Interviewer: The target is the CRM domain-containing protein from Lapidilactobacillus: MLTSKQKRFLKSKANRLRPSLQVGKNGLNDAFVDDLVRTLETHELLKINILQNSDETAAELSQTLAETIPNLTVVQSLGRVLTLYRPASKIKNRKLSEEVNAIK

The starting antibody Fv is: VH: EVQLVQSGAEVKKPGSSVKVSCKASGYNFDRLSMHWVRQAPGQGLEWIGEIFVIIDVAKYNQKFKDRATLTVDKSTSTAYMELSSLRSEDTAVYYCARQNLRGSGRFLGVWGQGTLVTVSS VL: DIQMTQSPSSVSASVGDRVTITCKASQSIKSRLAWYQQKPGKSPKLLIYKRGKLQSGVPSRFSDSGSGTDFTLTISSLQPEDFATYFCQQTFSSPRTFGGGTKVEIK

Structure prediction before any mutation:
């Protein structure tokens, strides 16, 4: 579980990111979650955008992702943009998560 | 066609372990979770846990945390459930079930045929 | 853990009858509920995978209603193949708990 200080650090790191994945009209599916998890494995922090034509609310989507994907944190929900963090499983990819873990 | 084919029935003594296999076909095994659910004779369904195959991470019902182990072999598209320190109340049919995700719906869309595990002296 | 209380435990009915099964959650699960049908000796089969969403191939005589904590499954005109046990499952959080089941028997 992330501390408030760790979350503030992640929000700061996310500030310049643009959404890299989109949720469209049909909402979440197996393929989207597969893409999301694989992307998080290399970048650890990203934003997703809920397209205007989606039936998914940010709250519903946040809850579903957190229950579906182990160790996923929704760092921020701002409008239709979710900021997601997941420490990589492979040690070679744990650059951001090592910085996060160093924060007291 | 999505199919889950489980290993055959087993008879076990108290204190031993059982390992049930679940071979998947007809879909990308690496996606989402495989769940394990059991049903004692004449009883309802009890969730044991799930394994999120992409990253090989399991989540357990606290009741089973110390005795159940969920694993996968991606090369053979096979999931395994091992239950140790067996007791007579572990006599049940054990099912694997594949999670589907449609929108915000998380459900068990395909079930294996079940594996009867009988624990008796 | 979210407890799911299902009622009745059994019902005797005739072909053509309307059958209603209820499922109550110990806390709000919003619309995150699935319904399954199980025939003797068989594995469960999905009927509804989120309140109001029928699985492909499920007859339109099956419907559900409710949200929050109180949910119902309705079979509008019971057919011979509908004699089975029905389970609800909350899909809101882990552990993914089931209702105790409702056995629908021929009268």
């Amino acid at each position: 579980m992330l501390t408030s200080k760790q979350k503030r650090f992640l929000k700061s790191k996310a500030n310049r990111l643009r959404p890299s994945l989109q949720v469209g009209k049909n909402g979440l599916n197996d393929a989207f979650v597969d893409d999301l998890v694989r992307t998080l494995e290399t970048h650890e922090l990203l934003k997703i955008n809920i397209l205007q034509n989606s039936d998914e609310t940010a709250a519903e989507l946040s809850q579903t992702l957190a229950e579906t994907i182990p160790n996923l944190t929704v760092v921020q929900s701002l409008g239709r943009v979710l900021t997601l963090y997941r420490p990589a499983s492979k040690i070679k990819n744990r650059k951001l998560s090592e910085e996060v873990n160093a924060i007291k | 066609e999505v199919q889950l084919v489980q290993s055959g029935a087993e008879v076990k003594k108290p204190g031993s372990s059982v390992k049930v296999s679940c071979k998947a076909s007809g879909y990308n095994f690496d996606r989402l979770s495989m769940h394990w659910v059991r049903q004692a004779p004449g009883q309802g369904l009890e969730w044991i846990g799930e394994i999120f195959v992409i990253i090989d991470v399991a989540k357990y019902n606290q009741k089973f945390k110390d005795r159940a182990t969920l694993t996968v072999d991606k090369s053979t598209s096979t999931a395994y459930m091992e239950l140790s320190s067996l007791r007579s109340e572990d006599t049940a049919v054990y099912y694997c079930a594949r999670q589907n995700l449609r929108g915000s719906g998380r459900f068990l869309g395909v079930w294996g045929q079940g594996t009867l595990v009988t624990v008796s002296s | 853990d979210i407890q799911m209380t299902q009622s009745p435990s059994s019902v005797s009915a005739s072909v053509g009858d309307r059958v209603t099964i209820t499922c109550k959650a110990s806390q709000s699960i919003k619309s995150r509920l699935a319904w399954y049908q199980q025939k003797p000796g068989k594995s469960p089969k999905l009927l509804i995978y989120k309140r109001g969403k029928l699985q492909s191939g499920v007859p339109s005589r099956f419907s559900d209603s409710g949200s929050g904590t109180d949910f119902t499954l309705t079979i509008s005109s019971l057919q011979p193949e509908d004699f089975a046990t029905y389970f609800c499952q909350q899909t809101f959080s882990s552990p993914r708990t089931f209702g105790g089941g409702t056995k629908v028997e021929i009268k």

Designer: All structures and binding changes here are computed predictions, unconfirmed by measurement.

Interviewer: Numbering sequentially along the binder's heavy (HC) and light (LC) chains, HC Gly103 in CDR-H3 makes a backbone-to-backbone hydrogen bond with target Leu28. Does HC p.Gly103Tyr help or hurt?

Designer: It is predicted to hurt badly. No reliable pose emerges. This close backbone approach probably leaves little room for a side chain, or needs glycine's flexibility.

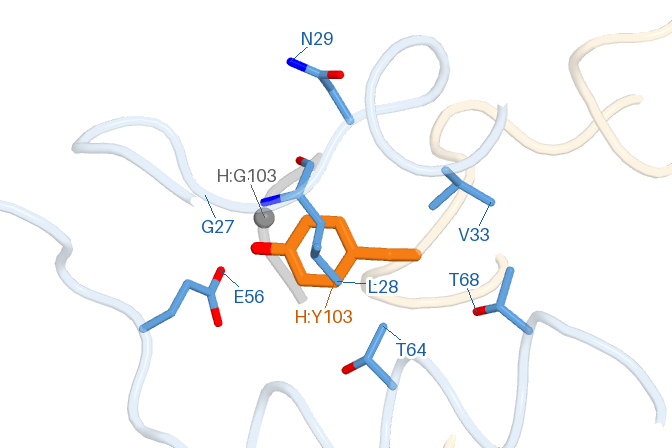
HC p.Gly103Tyr overlaid on the earlier pose near target Leu28 and Asn29, with the old residue gray, the new orange and the target blue. Throughout, dashed lines are the polar contacts of just the one model drawn; some don't hold up in repeat predictions, and the text doesn't count them.

Interviewer: HC Ile55 in CDR-H2 rests against target Pro70 and Arg86. Does binding get worse or better with HC p.Ile55Ser plus HC p.Gly103Glu, at that same glycine?

Designer: Much worse, most likely. Again the binder cannot be placed with confidence. Losing the glycine could be enough, but the two effects cannot be separated.

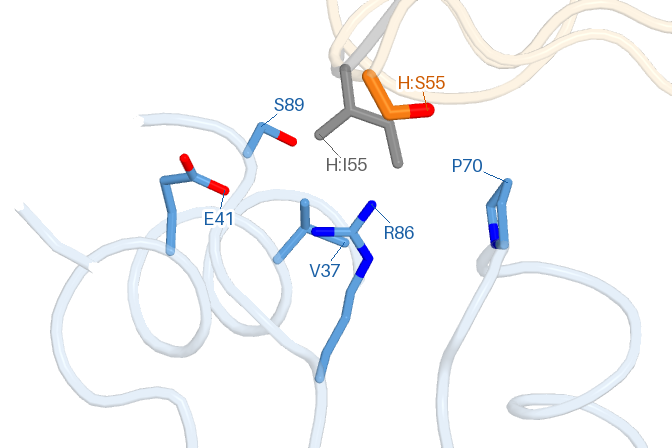
HC p.Ile55Ser overlaid on the earlier pose near target Pro70 and Arg86.

Interviewer: HC Arg31 in CDR-H1 lies against target Asp30, Ala31 and Asp34. Before I order HC p.Arg31Phe, does it hurt binding?

Designer: Yes, predicted binding suffers. The ring touches both aspartates but loses target Ala31. This acidic patch probably prefers a positive side chain.

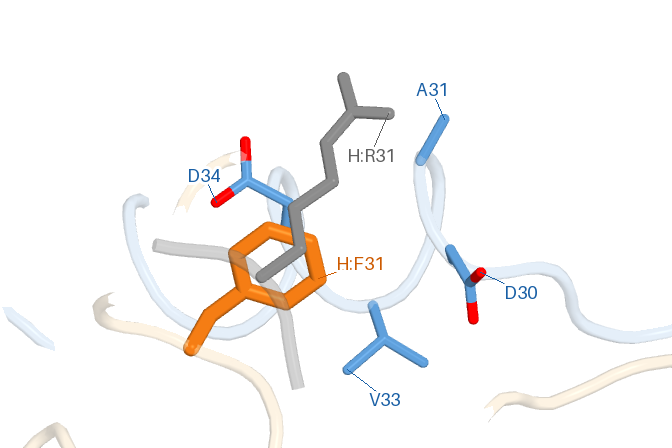
HC p.Arg31Phe beside target Asp30, Ala31 and Asp34.

Interviewer: LC Lys53 in CDR-L2 has no lasting target contact. Does LC p.Lys53Arg improve on the best design so far, still the starting one?

Designer: Yes, predicted binding improves, and the mutation is carried forward. Arginine makes no stable contact either, but CDR-H3 gains hydrogen bonds to target Leu28 and Asp30 while losing others to Glu56 and Thr68. The benefit may be indirect.

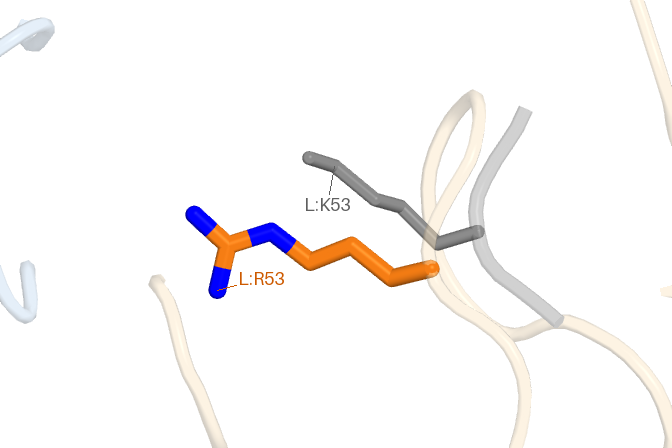
LC p.Lys53Arg, with no target residue close enough to show.

Interviewer: LC Arg32 in CDR-L1 now forms a salt bridge with target Glu56 and a hydrogen bond to Thr64. What is the expected effect of LC p.Arg32Tyr?

Designer: It is expected to diminish binding. Tyrosine lacks the salt bridge, but touches target Gln63 and hydrogen-bonds to Thr64 and the Glu60 backbone. CDR-H3 loses backbone bonds to target Leu28 and Asp30. These exchanges leave the cause unclear.

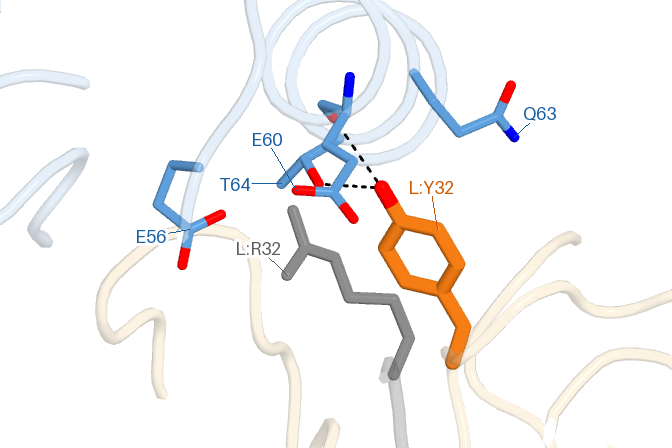
LC p.Arg32Tyr with target Glu56, Glu60, Gln63 and Thr64.

Interviewer: HC Arg31 now forms a salt bridge with target Asp34, and HC Leu32 touches target Asp30. Would HC p.Arg31Phe with HC p.Leu32Met give me a better binder?

Designer: No, a worse one by prediction. Both new residues still touch those aspartates, but phenylalanine cannot form the salt bridge. It also hurt alone, so the missing charge is a plausible cause.

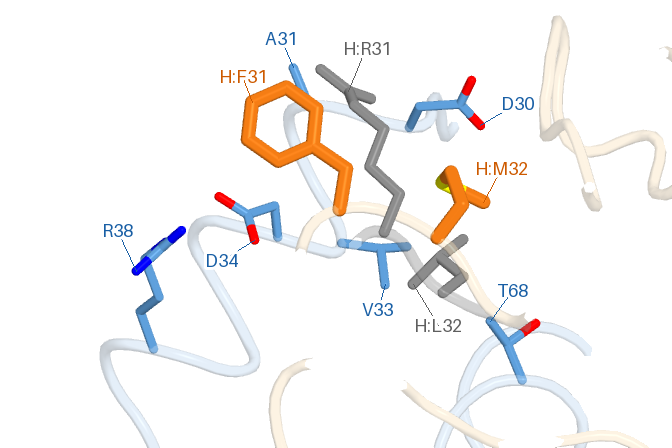
HC p.Arg31Phe and HC p.Leu32Met near target Asp30 and Asp34.

Interviewer: HC Asn28 in CDR-H1 makes no persistent contact with the target. Does HC p.Asn28Pro help or hurt?

Designer: It hurts, in the prediction. Proline makes no lasting contact either, yet CDR-H3 loses hydrogen bonds to target Leu28 and Asp30. Its constrained backbone may reshape CDR-H1 and disturb the neighbouring loop.

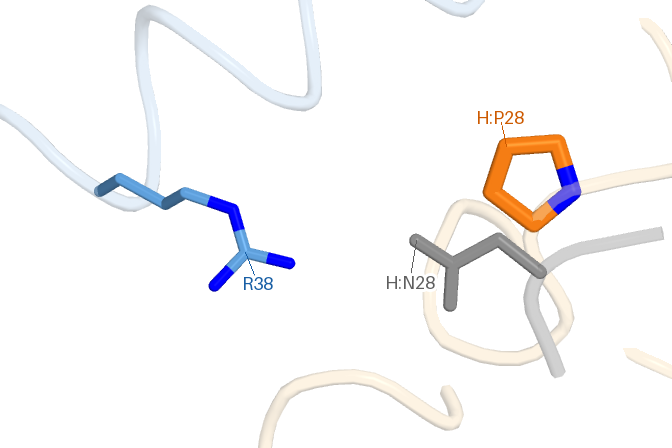
HC p.Asn28Pro near target Arg38.

Interviewer: HC Phe52 in CDR-H2 sits against target Val37 and Pro70. Is binding worse or better with HC p.Phe52Ala?

Designer: Far worse, most likely, with no dependable pose. The ring probably fills a hydrophobic space between a target helix and loop that alanine's methyl group cannot span.

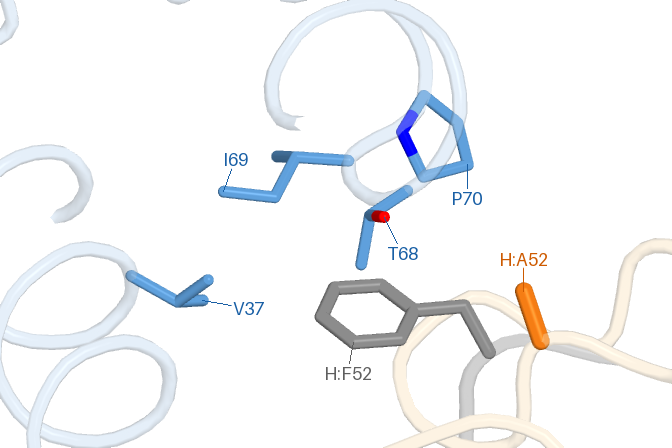
HC p.Phe52Ala with target Val37, Ile69 and Pro70.

Interviewer: HC Lys59 hydrogen-bonds to the backbone of target Glu67, while HC Arg102 only grazes target Leu28 and Asn29. Before I order HC p.Lys59Val with HC p.Arg102Thr, does the pair hurt?

Designer: Yes, predicted binding suffers greatly. Valine loses the hydrogen bond and just brushes target Pro70, while threonine hardly reaches Leu28. Removing two positive charges near an acidic surface may contribute, though neither mutation can be singled out.

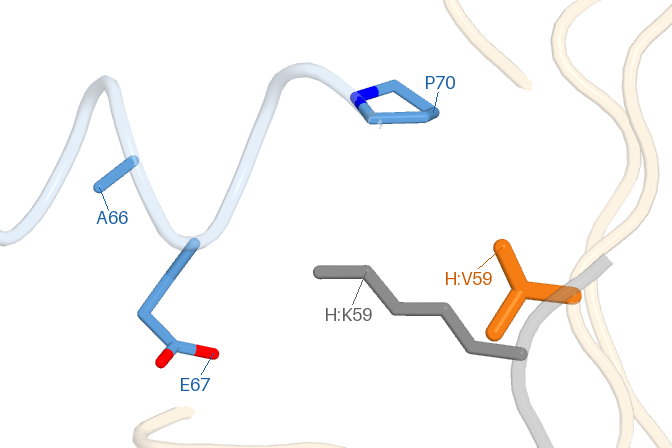
HC p.Lys59Val near target Glu67 and Pro70.

Interviewer: Back to LC Arg32 and its bonds to target Glu56 and Thr64. Does LC p.Arg32Phe improve on the best design so far?

Designer: Yes, modelled binding improves, and it is kept alongside LC p.Lys53Arg. The ring lies on target Glu60 and Gln63, and HC Ser104 gains contacts nearby, although CDR-H3 loses bonds to target Asp30. Even polar helix residues offer carbon surfaces for packing. Since tyrosine hurt, its extra hydroxyl may be costly to bury or may position the ring less well.

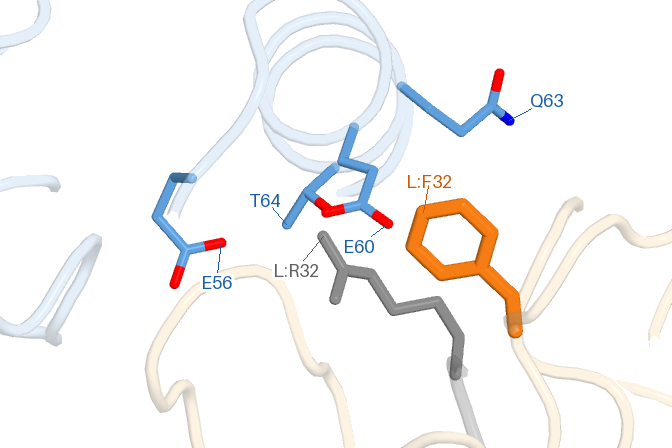
LC p.Arg32Phe beside target Glu60 and Gln63.

Interviewer: LC Phe92 in CDR-L3 meets target Gln63 through packing and a backbone hydrogen bond. What should I expect from LC p.Phe92Tyr?

Designer: Essentially no effect is expected, so phenylalanine stays. Both contacts persist, suggesting that the hydroxyl adds little here.

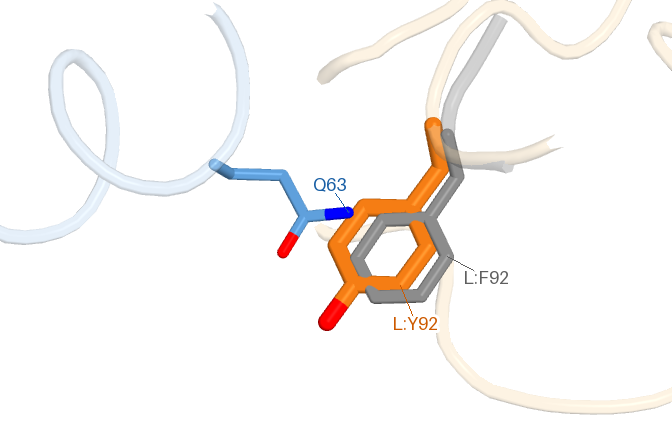
LC p.Phe92Tyr beside target Gln63.

Interviewer: HC Gln99 in CDR-H3 only skims target Thr68. Would ordering HC p.Gln99Asn give me a better binder?

Designer: No, a much worse one is predicted. Asparagine has no stable contact, the binder shifts, and CDR-H3 loses contacts with target Asn29 and Glu67. Glutamine's extra length may support the loop's shape.

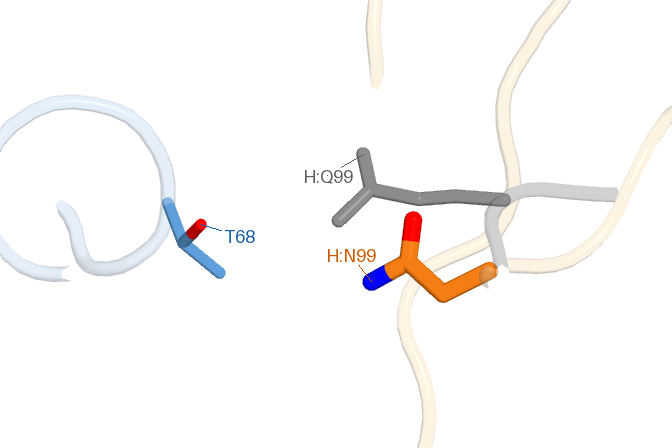
HC p.Gln99Asn near target Thr68.

Interviewer: HC Ile55 currently leans on target Pro70. Does HC p.Ile55Arg help or hurt?

Designer: It hurts predicted binding severely. Arginine hydrogen-bonds to the backbones of target Ala66 and Leu72, but the proline packing goes, as does HC Lys59's bond to the target Glu67 backbone. The new bonds probably cannot repay those losses.

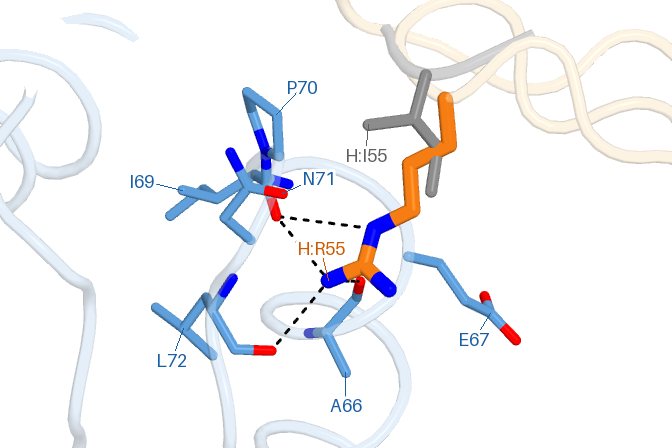
HC p.Ile55Arg near target Ala66, Pro70 and Leu72, with the earlier binder overlaid on the new pose.

Interviewer: HC Leu101 contacts target Leu28 and Asn29, and LC Ser93 scarcely reaches target Glu67. Is binding worse or better with HC p.Leu101Trp plus LC p.Ser93Lys?

Designer: Much worse, most likely. Tryptophan adds contacts including target Val33, Thr64, Leu65 and Thr68, and lysine lies against Glu67. However, HC Lys59 loses a salt bridge and HC Arg106 a hydrogen bond, both with that glutamate. Either newcomer might crowd the interface, so more contact need not mean a better fit.

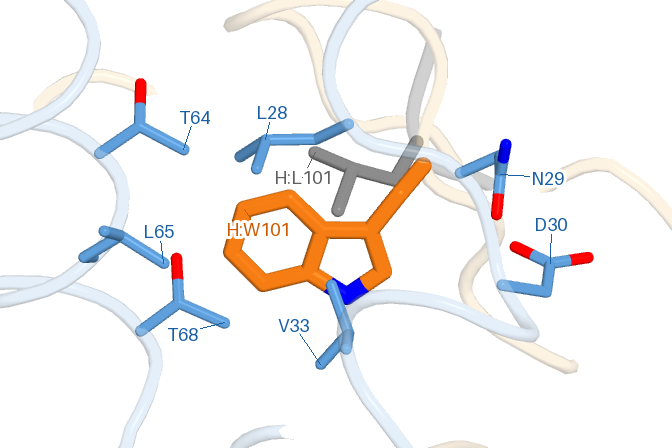
HC p.Leu101Trp among target Leu28, Val33, Thr64 and Thr68.

Interviewer: HC Lys59 bonds to target Glu67, while HC Ser104 hydrogen-bonds to target Glu56 and Thr64 and touches Glu60. Before I order HC p.Lys59Arg with HC p.Ser104Met, does this candidate hurt binding?

Designer: Yes, computed binding falls sharply, with no trustworthy pose. Methionine lacks serine's hydroxyl and may be too large, but the arginine could also be responsible.

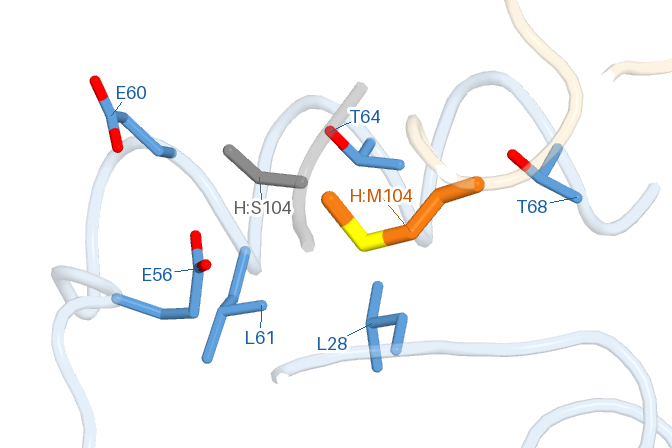
HC p.Ser104Met overlaid on the earlier pose near target Glu56, Glu60 and Thr64.

Interviewer: LC Phe92 still holds target Gln63. Does LC p.Phe92Thr improve on the best design so far?

Designer: No, predicted binding declines. Threonine only brushes target Gln63 and Glu67, and both HC Lys59 and LC Ser94 lose a bond to that glutamate. With tyrosine tolerated, this position seems to favor an aromatic ring.

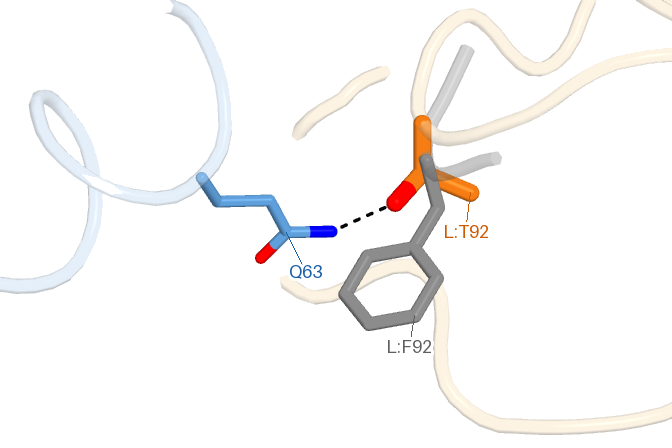
LC p.Phe92Thr beside target Gln63.

Interviewer: HC Leu32 touches target Asp30, and HC Leu101 touches target Leu28 and Asn29. What is the expected effect of HC p.Leu32Tyr with HC p.Leu101Ile?

Designer: They are expected to enhance binding, and both are kept. Tyrosine still rests on target Asp30. Isoleucine retains leucine's contacts, reaches target Val33 and bonds through its backbone to Asp30. Its branching may fit better, but neither mutation can take sole credit.

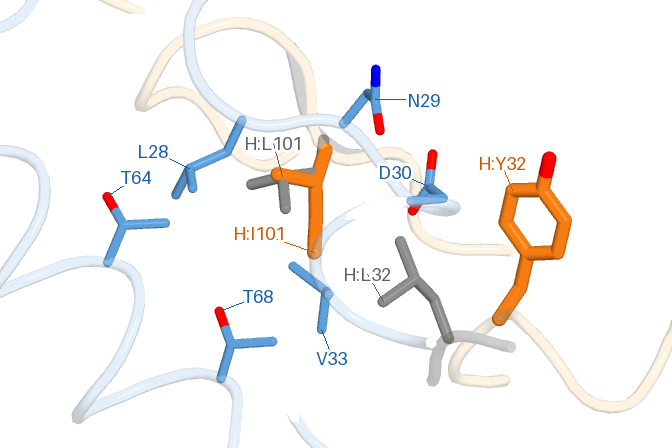
HC p.Leu32Tyr and HC p.Leu101Ile near target Leu28, Asn29, Asp30 and Val33.

Interviewer: Which candidate is best overall?

Designer: The one carrying LC p.Lys53Arg, LC p.Arg32Phe, HC p.Leu32Tyr and HC p.Leu101Ile. It is predicted to bind far better than the start, with a confidently modelled interface. Its sequence is: VH: EVQLVQSGAEVKKPGSSVKVSCKASGYNFDRYSMHWVRQAPGQGLEWIGEIFVIIDVAKYNQKFKDRATLTVDKSTSTAYMELSSLRSEDTAVYYCARQNIRGSGRFLGVWGQGTLVTVSS VL: DIQMTQSPSSVSASVGDRVTITCKASQSIKSFLAWYQQKPGKSPKLLIYKRGRLQSGVPSRFSDSGSGTDFTLTISSLQPEDFATYFCQQTFSSPRTFGGGTKVEIK

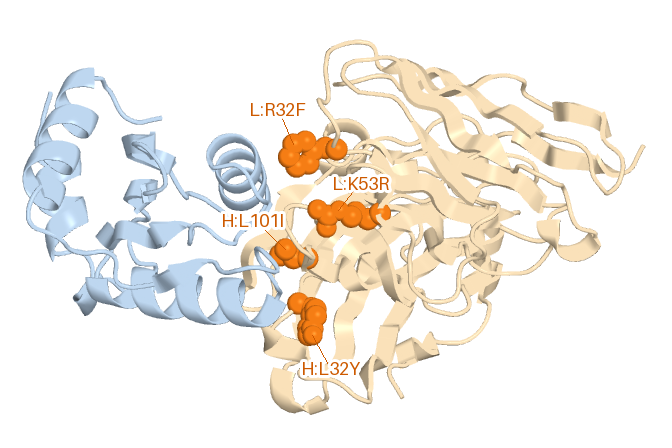
The whole final complex, with the target pale blue, the binder pale orange and side chains that differ from the start as orange spheres.

Interviewer: What does this target want from a binder?

Designer: The predictions favor a closely fitting CDR-H3 along target Leu28 to Val33, with glycine at HC 103, a medium-sized aliphatic residue at HC 101 and glutamine at HC 99. Small, polar HC Ser104 links that loop to target Glu56 and Thr64. Around target Val37 and Pro70, they favor hydrophobic side chains, notably HC Phe52 and HC Ile55. Along the helix bearing target Glu60 and Gln63, they favor rings: phenylalanine at LC 32, and phenylalanine or tyrosine at LC 92.

Positive residues complement the acidic surface. In the final model, HC Arg31 pairs with target Asp34, LC Lys50 with target Glu60 and LC Arg53 with target Glu56, while HC Lys59 and HC Arg106 hold the backbone of target Glu67.

The predictions argue against shrinking the contacting rings, putting a charge at HC 55, removing one at HC 31, or placing proline at HC 28. Bulk in CDR-H3 also looks risky, although only at HC 103 is that seen with a single mutation.